# Changing a nanobody against molybdopterin synthase

The target is the molybdopterin synthase catalytic subunit from Bacillus subtilis.

Target sequence: MERFEITKTPINTENIIKKVEKREAGAITTFIGTVREWTNGKRTVRLEYEAYEPMAVQMLAQIGAEIEEKWEGASAAITHRIGVLDIGEAAVVIAVSSPHRKAAYEANEYAIERIKQIVPIWKKEIWEDGEQWIGDQLETTAYPNGKPDLSEGEQHD

Starting nanobody, numbered sequentially rather than by an antibody scheme: EVQLVESGGGLVQPGGSLTLSCAASGFTSIPEAMAWYRQAPGKKRELVAGIRDDGRPFYMDSVKGRFTISRDNAKNSVYLQMNSLRAEDTAVYYCAAFGEYSSKLELYWGQGTLVTVSS

Predicted starting complex, target first:
Amino acid sequence: MERFEITKTPINTENIIKKVEKREAGAITTFIGTVREWTNGKRTVRLEYEAYEPMAVQMLAQIGAEIEEKWEGASAAITHRIGVLDIGEAAVVIAVSSPHRKAAYEANEYAIERIKQIVPIWKKEIWEDGEQWIGDQLETTAYPNGKPDLSEGEQHD
Amino acid sequence: EVQLVESGGGLVQPGGSLTLSCAASGFTSIPEAMAWYRQAPGKKRELVAGIRDDGRPFYMDSVKGRFTISRDNAKNSVYLQMNSLRAEDTAVYYCAAFGEYSSKLELYWGQGTLVTVSS
Repeated sequence: MERFEITKTPINTENIIKKVEKREAGAITTFIGTVREWTNGKRTVRLEYEAYEPMAVQMLAQIGAEIEEKWEGASAAITHRIGVLDIGEAAVVIAVSSPHRKAAYEANEYAIERIKQIVPIWKKEIWEDGEQWIGDQLETTAYPNGKPDLSEGEQHD
Repeated sequence: EVQLVESGGGLVQPGGSLTLSCAASGFTSIPEAMAWYRQAPGKKRELVAGIRDDGRPFYMDSVKGRFTISRDNAKNSVYLQMNSLRAEDTAVYYCAAFGEYSSKLELYWGQGTLVTVSS
């Protein structure tokens, strides 16, 4: 079972949890990042995620290694979905197991913050009246209309 | 052999500017992505900005509006224009390239260049 993956299909949360089950674990925590309806006063119709997939997988694995180093006995699994997601769908699921519940919570919070820091994943929010790339990686560009538009249904092989 | 060589680091006052450069060699083809990461004293390495072979950039929130990444595919080089520098930007900046060598698509790292922002 790969503990760190990028997928284009709906995430099965139970399968992610199973990847971190072990006898030594006293706790498993799960974070589910979902598509919300309202952002910055605009109603989101759907989200589109893109990733630089092989690099993203390597960076997710690095986060797992950081967790094992900081919290002895902890184990993590992270799956991030890419492509077009509707309201309420899960974009990311993080499961962390640990001998102790405090570490499981702390490591899970660490994981989601590290994903934002090092993983090349970005999102485009599609609103009722337009679209714009929104997310840490693209928000600071002086692109007038949410460039680049490579996601306009033309994902290339 | 893959090599990534950073340059342009140095000491600069707050509010100042620097341009970092990274030249890549040894890849079978141009790297699919190039990026800058940084590591401040006592912190983990973090992504700063990256750019794909089609020129599409991405940035961390902490540098948005202040840093601009670009690349020259003919020279296999990536550049980071850093403006409005702050003390918190003090770090070793590492060039990273995601590219193919010996039929393996992997992430490669440079040795880093130090940027110090202080009065």

All structures and outcomes here are computed predictions, untested by experiment.

## Round 1: Arg56 to Trp, Pro57 to Gln, Phe58 to Tyr

Versus the starting design, our first incumbent, a nanobody with these three CDR2 changes is predicted to bind about equally well. The start cannot be placed reliably on the target, so there are no old contacts to compare. In the variant, Trp56 lies against target Glu50 and Trp122, Gln57 hydrogen-bonds to target Thr141 and Tyr143, and Tyr58 rests on target Pro120 and Trp122. Plausible contacts need not make a better design, and the start stays.

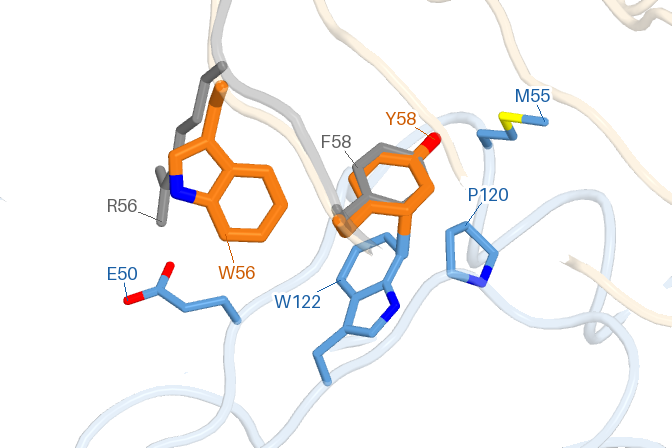
Arg56 to Trp and Phe58 to Tyr, with the old binder overlaid on the new pose: old side chains are gray, new ones orange, and target Glu50, Met55, Pro120 and Trp122 blue. Here and below, any dashes link polar atoms that lie close in one sampled model; the discussion ignores those that don't recur across predictions.

## Round 2: Tyr59 to His

With Tyr59 to His in CDR2, the nanobody is expected to rank alongside the incumbent. His59 touches target Leu138 and makes a backbone-to-backbone hydrogen bond with target Gly135. Such a bond does not require histidine, which may be why the change offers little. Tyr59 stays.

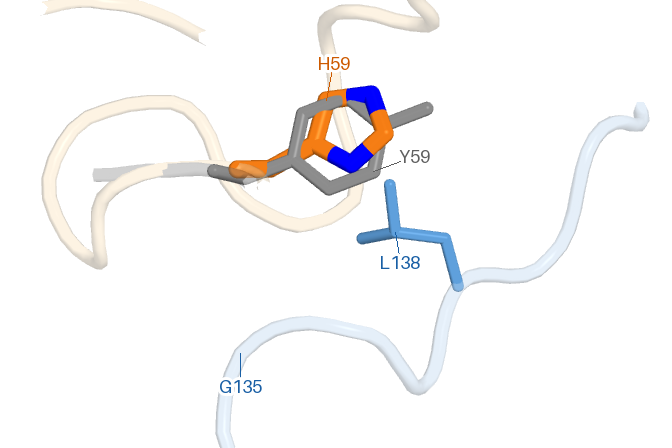
Tyr59 to His with target Gly135 and Leu138, the old binder overlaid on the new pose.

## Round 3: Arg52 to Glu, Asp53 to Ser, Leu105 to Ile

Introduced together, these changes are a predicted setback for binding. They reverse one CDR2 charge, remove another and reshape a hydrophobic CDR3 side chain. Neither design docks convincingly, so contacts cannot explain the result. All three are dropped.

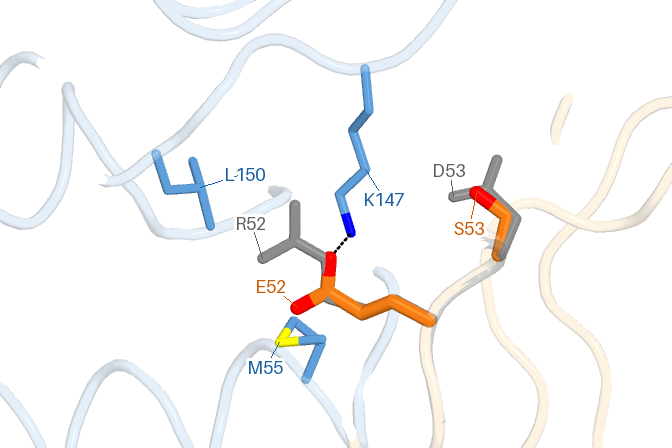
Arg52 to Glu and Asp53 to Ser with target Met55, Lys147 and Leu150, the old binder overlaid on the new pose.

## Round 4: Ala33 to Tyr

With Ala33 to Tyr in place in CDR1, predicted binding rises. The nanobody now takes up a defined position, with Tyr33 against target Tyr52 and Met55. An aromatic ring offers these nonpolar surfaces much more to lean on than alanine's methyl group, and probably helps anchor the loop. This design becomes the incumbent.

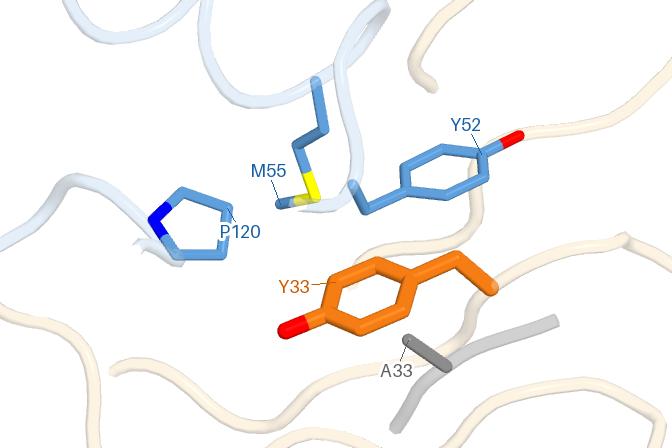
Ala33 to Tyr with target Tyr52, Met55 and Pro120.

## Round 5: Glu32 to Met, Arg56 to Asn, Phe58 to Val

Versus the incumbent, this trio is predicted to bind far worse. Before the changes, Glu32 hydrogen-bonds to and leans on target Tyr52, Arg56 forms a salt bridge with target Glu50, and Phe58 sits against target Trp122. Afterward, no reliable binding position emerges. Two charged groups and an aromatic ring disappear at once, so the blame cannot be divided. The incumbent stands.

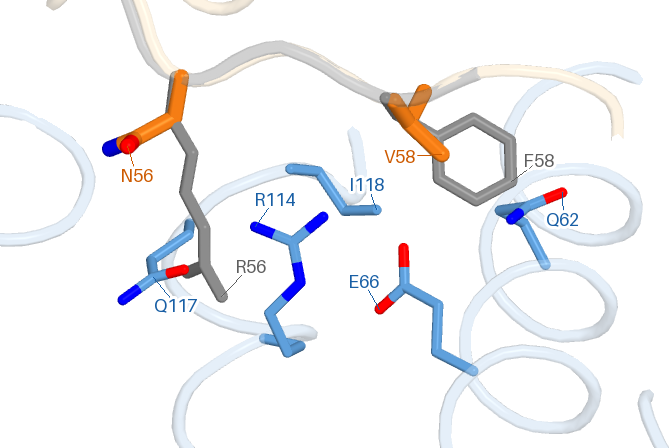
Phe58 to Val and Arg56 to Asn with target Gln62, Glu66, Arg114, Gln117 and Ile118, the old binder overlaid on the new pose.

## Round 6: Phe58 to Leu

With Phe58 to Leu, the nanobody is expected to rank above the incumbent. Phe58 contacts target Trp122, whereas Leu58 reaches both Trp122 and Pro120. A branched side chain may fit against these two rings more comfortably than a flat phenyl group. Leu58 joins Tyr33 in the incumbent.

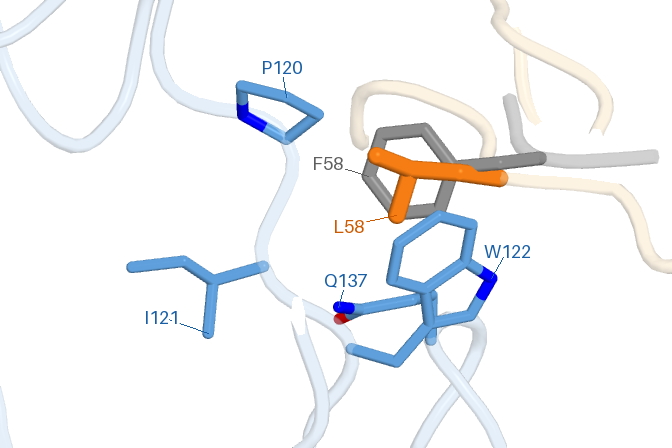
Phe58 to Leu with target Pro120, Ile121, Trp122 and Gln137.

## Round 7: Glu106 to Asp

Introduced into CDR3, Glu106 to Asp is a setback for modelled binding. Glu106 has no lasting contact with the target, while the shorter Asp106 hydrogen-bonds to target Gln58. However, the nanobody shifts. Despite some new contacts, binder Tyr37 loses target Met59 and binder Leu105 loses target Pro54. The lost hydrophobic packing plausibly outweighs the new bond, and Glu106 stays.

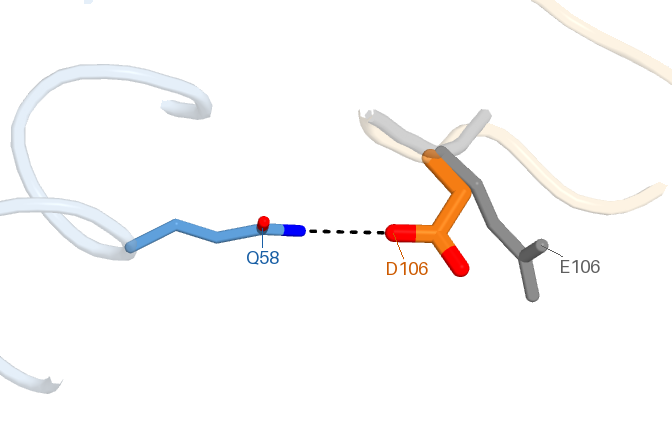
Glu106 to Asp with target Gln58, the old binder overlaid on the new pose.

## Round 8: Tyr33 to Val, Met34 to Phe, Glu106 to Asp

With these three changes in place, predicted binding falls. Val33 keeps target Tyr52 and Met55 but no longer reaches Pro120. Binder residue 34 makes no steady contact as either Met or Phe, and Asp106 again bonds to target Gln58. The pose moves, separating binder Phe98 from target Gln58 and binder Leu107 from target Met55. Asp106 is already unfavorable alone, but this round cannot assign each change its share. None is kept.

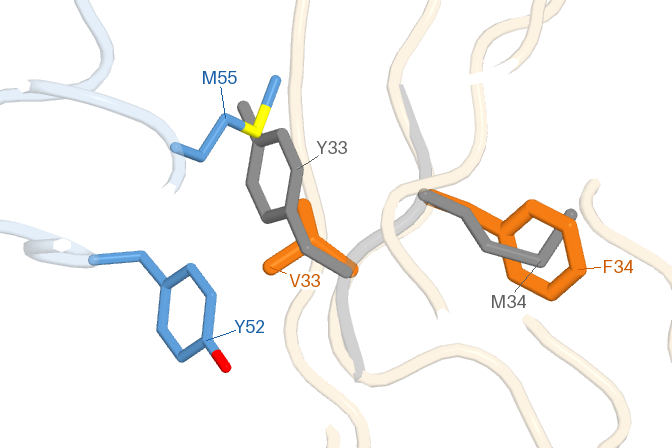
Tyr33 to Val and Met34 to Phe with target Tyr52 and Met55, the old binder overlaid on the new pose.

## Round 9: Glu32 to Asp

Versus the incumbent, the Glu32 to Asp variant is predicted to bind worse. Both acids touch and hydrogen-bond to target Tyr52, so the local contacts do not explain the difference. Elsewhere, new salt bridges appear, but binder Phe98 loses target Gln58 and binder Leu105 loses target Pro54. Perhaps keeping the bond with a shorter side chain costs CDR3 some packing in this background. The incumbent keeps Glu32.

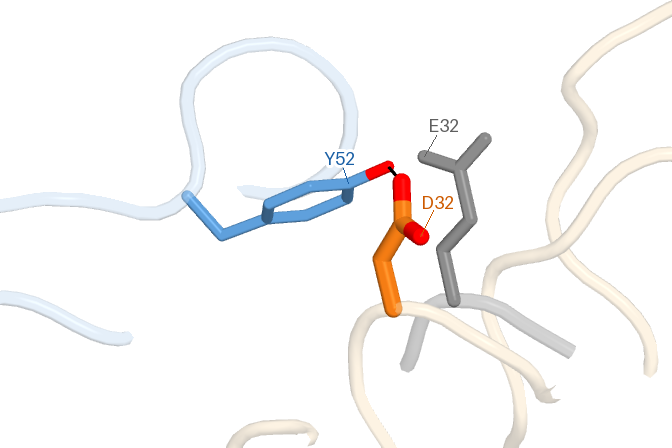
Glu32 to Asp with target Tyr52.

## Round 10: Tyr33 to Val

With Tyr33 to Val alone, the nanobody is expected to rank below the incumbent. Valine still meets target Tyr52 and Met55 but misses Pro120. As the pose shifts, binder Glu32 and Phe98 both lose hold of target Tyr52. Position 33 seems to need reach as well as hydrophobicity, and Tyr33 stays.

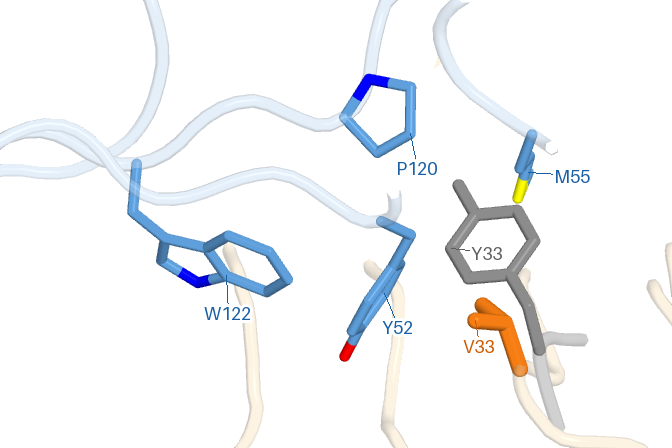
Tyr33 to Val with target Tyr52, Met55, Pro120 and Trp122.

## Round 11: Glu32 to Ile

Introduced into CDR1, Glu32 to Ile is a large predicted setback for binding. Isoleucine still touches target Tyr52, but its hydrocarbon side chain cannot supply glutamate's hydrogen bond. The nanobody moves, and its framework Tyr37 loses packing against target Met55, Met59 and Ile118. Aspartate keeps the bond and costs less, which suggests that this bond helps orient the binder. The change is dropped.

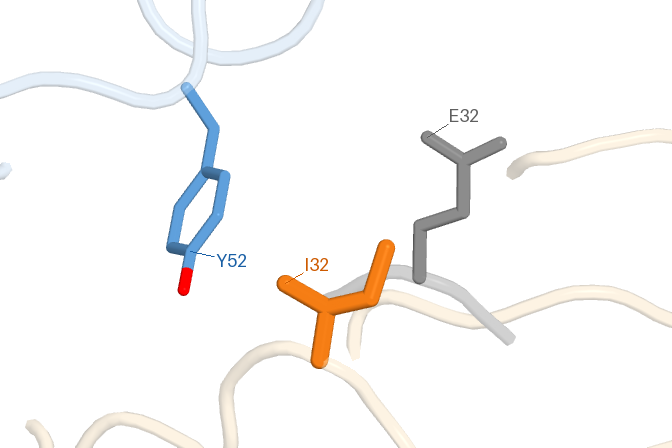
Glu32 to Ile with target Tyr52.

## Round 12: Glu32 to Asp, Met34 to Phe, Leu58 to Lys

With these three changes in place, predicted binding rises. Asp32 preserves the contacts with target Tyr52, and Phe34, like Met34, has no steady partner on the target. Lys58 gives up target Pro120, keeps Trp122 and adds a salt bridge to Glu50. Lysine suits such a site because its hydrocarbon stem can lie on a ring while its charged tip meets an acid. The pose also adjusts, bringing binder Leu47 and Met60 onto target Trp122.

Lys58 is a tempting explanation, especially as Asp32 alone is unfavorable, but no variant isolates it. All three changes pass into the incumbent.

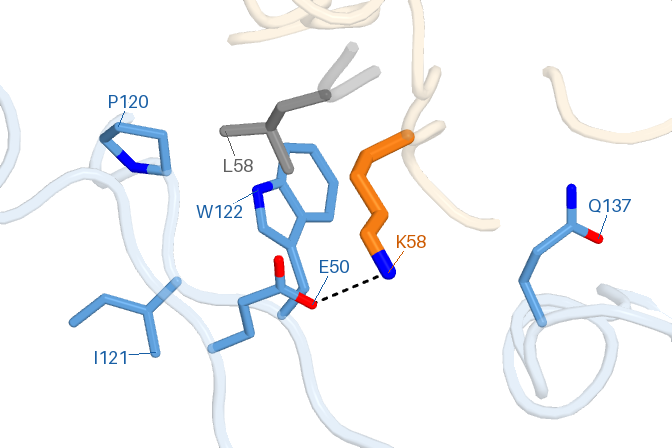
Leu58 to Lys with target Glu50, Pro120, Ile121, Trp122 and Gln137.

## Round 13: Tyr33 to Val, Phe98 to Ala, Leu105 to Ser

Versus the new incumbent, this combination is predicted to bind worse. Val33 again loses target Pro120. Phe98 spans target Tyr52, Pro54, Met55 and Gln58, whereas Ala98 retains only Met55. Ser105, like leucine, touches target Pro54. The nanobody shifts and finds other contacts, but its Asp32 parts from target Tyr52 and its Arg56 from target Glu50. The smaller side chains probably cover this surface too thinly, and none is kept.

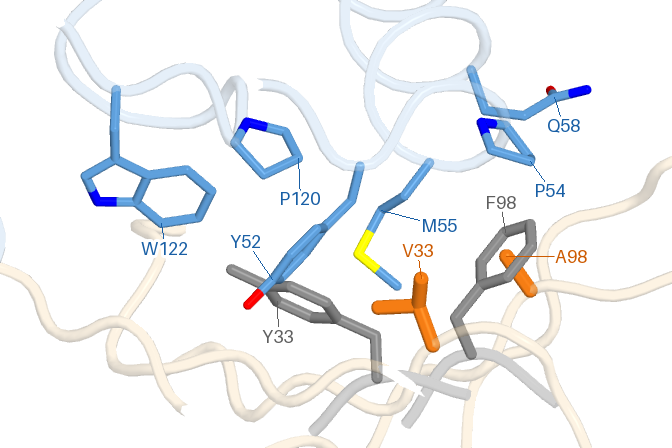
Tyr33 to Val and Phe98 to Ala with target Tyr52, Pro54, Met55, Gln58, Pro120 and Trp122.

## Round 14: Arg52 to Met

With Arg52 to Met in CDR2, the nanobody is expected to rank below the incumbent. Binder Arg52 only grazes target Glu50, Ala51 and Tyr52, while methionine settles against that tyrosine. Yet the pose changes: binder Lys58 loses target Glu50 and Trp122, and binder Leu47 also leaves Trp122. Arginine may help position CDR2 near the acidic Glu50 despite its light contact. Arg52 stays.

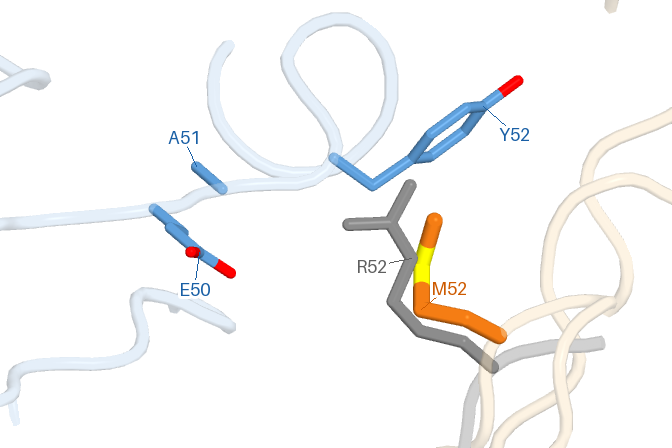
Arg52 to Met with target Glu50, Ala51 and Tyr52.

## Round 15: Phe98 to Ala

With Phe98 to Ala in place, predicted binding falls sharply. Of the ring's target partners, Tyr52, Pro54, Met55 and Gln58, alanine keeps only Tyr52. Binder Asp32 also loses its hydrogen bond, and binder Leu47 and Met60 leave target Trp122. The ring appears to support the wider interface. The contacts do not explain why this change costs more alone than within the trio of round 13. Phe98 stays.

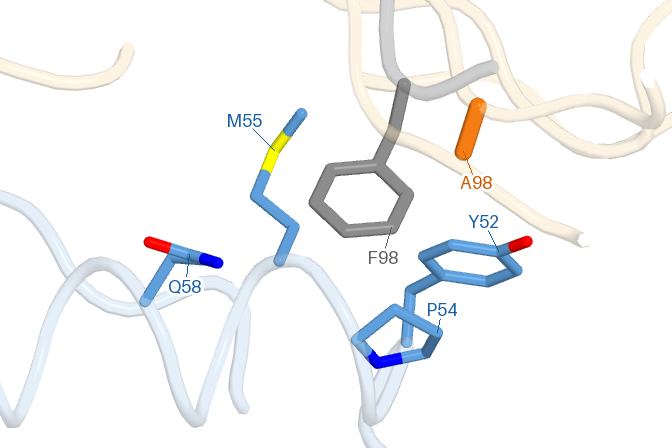
Phe98 to Ala with target Tyr52, Pro54, Met55 and Gln58.

## The resulting design

The best design is the incumbent from round 12, which differs from the start by Glu32 to Asp, Ala33 to Tyr, Met34 to Phe and Phe58 to Lys. It is predicted to bind far better than the start, with a confidently modelled interface.

Final sequence: EVQLVESGGGLVQPGGSLTLSCAASGFTSIPDYFAWYRQAPGKKRELVAGIRDDGRPKYMDSVKGRFTISRDNAKNSVYLQMNSLRAEDTAVYYCAAFGEYSSKLELYWGQGTLVTVSS

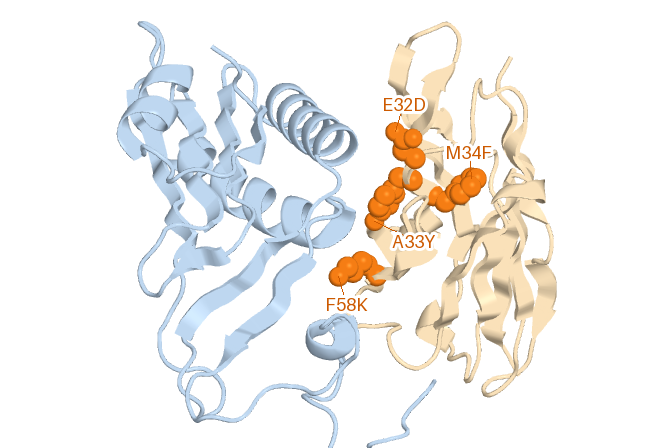
The final complex, with the target pale blue, the binder pale orange and side chains that differ from the start as orange spheres.

## What this target wants from a binder

The predictions favor large aromatic side chains at binder positions 33 and 98, covering the target patch around Tyr52 and Met55. They also favor an acid at 32 that hydrogen-bonds to target Tyr52. Glu does better in the direct comparison, although Asp succeeds alongside Phe34 and Lys58.

At binder position 58, the favored side chains lie against target Trp122: Leu, or, in that same combination, Lys, which joins binder Arg56 in pairing with target Glu50.

Other modelled contacts look worth preserving, though none is tested alone. Binder Leu105 and Leu107 cover target Pro54 and Met55. In the framework, Tyr37, Leu47 and Met60 extend the packing across target Met59, Ile118, Pro120 and Trp122, while binder Lys44 and Arg45 meet target Arg114.

The predictions argue against small side chains at binder positions 33 and 98, a hydrophobic residue at 32, methionine in place of Arg52, and shortening Glu106 to Asp. Judge any new contact against what the rest of the interface gives up to make it.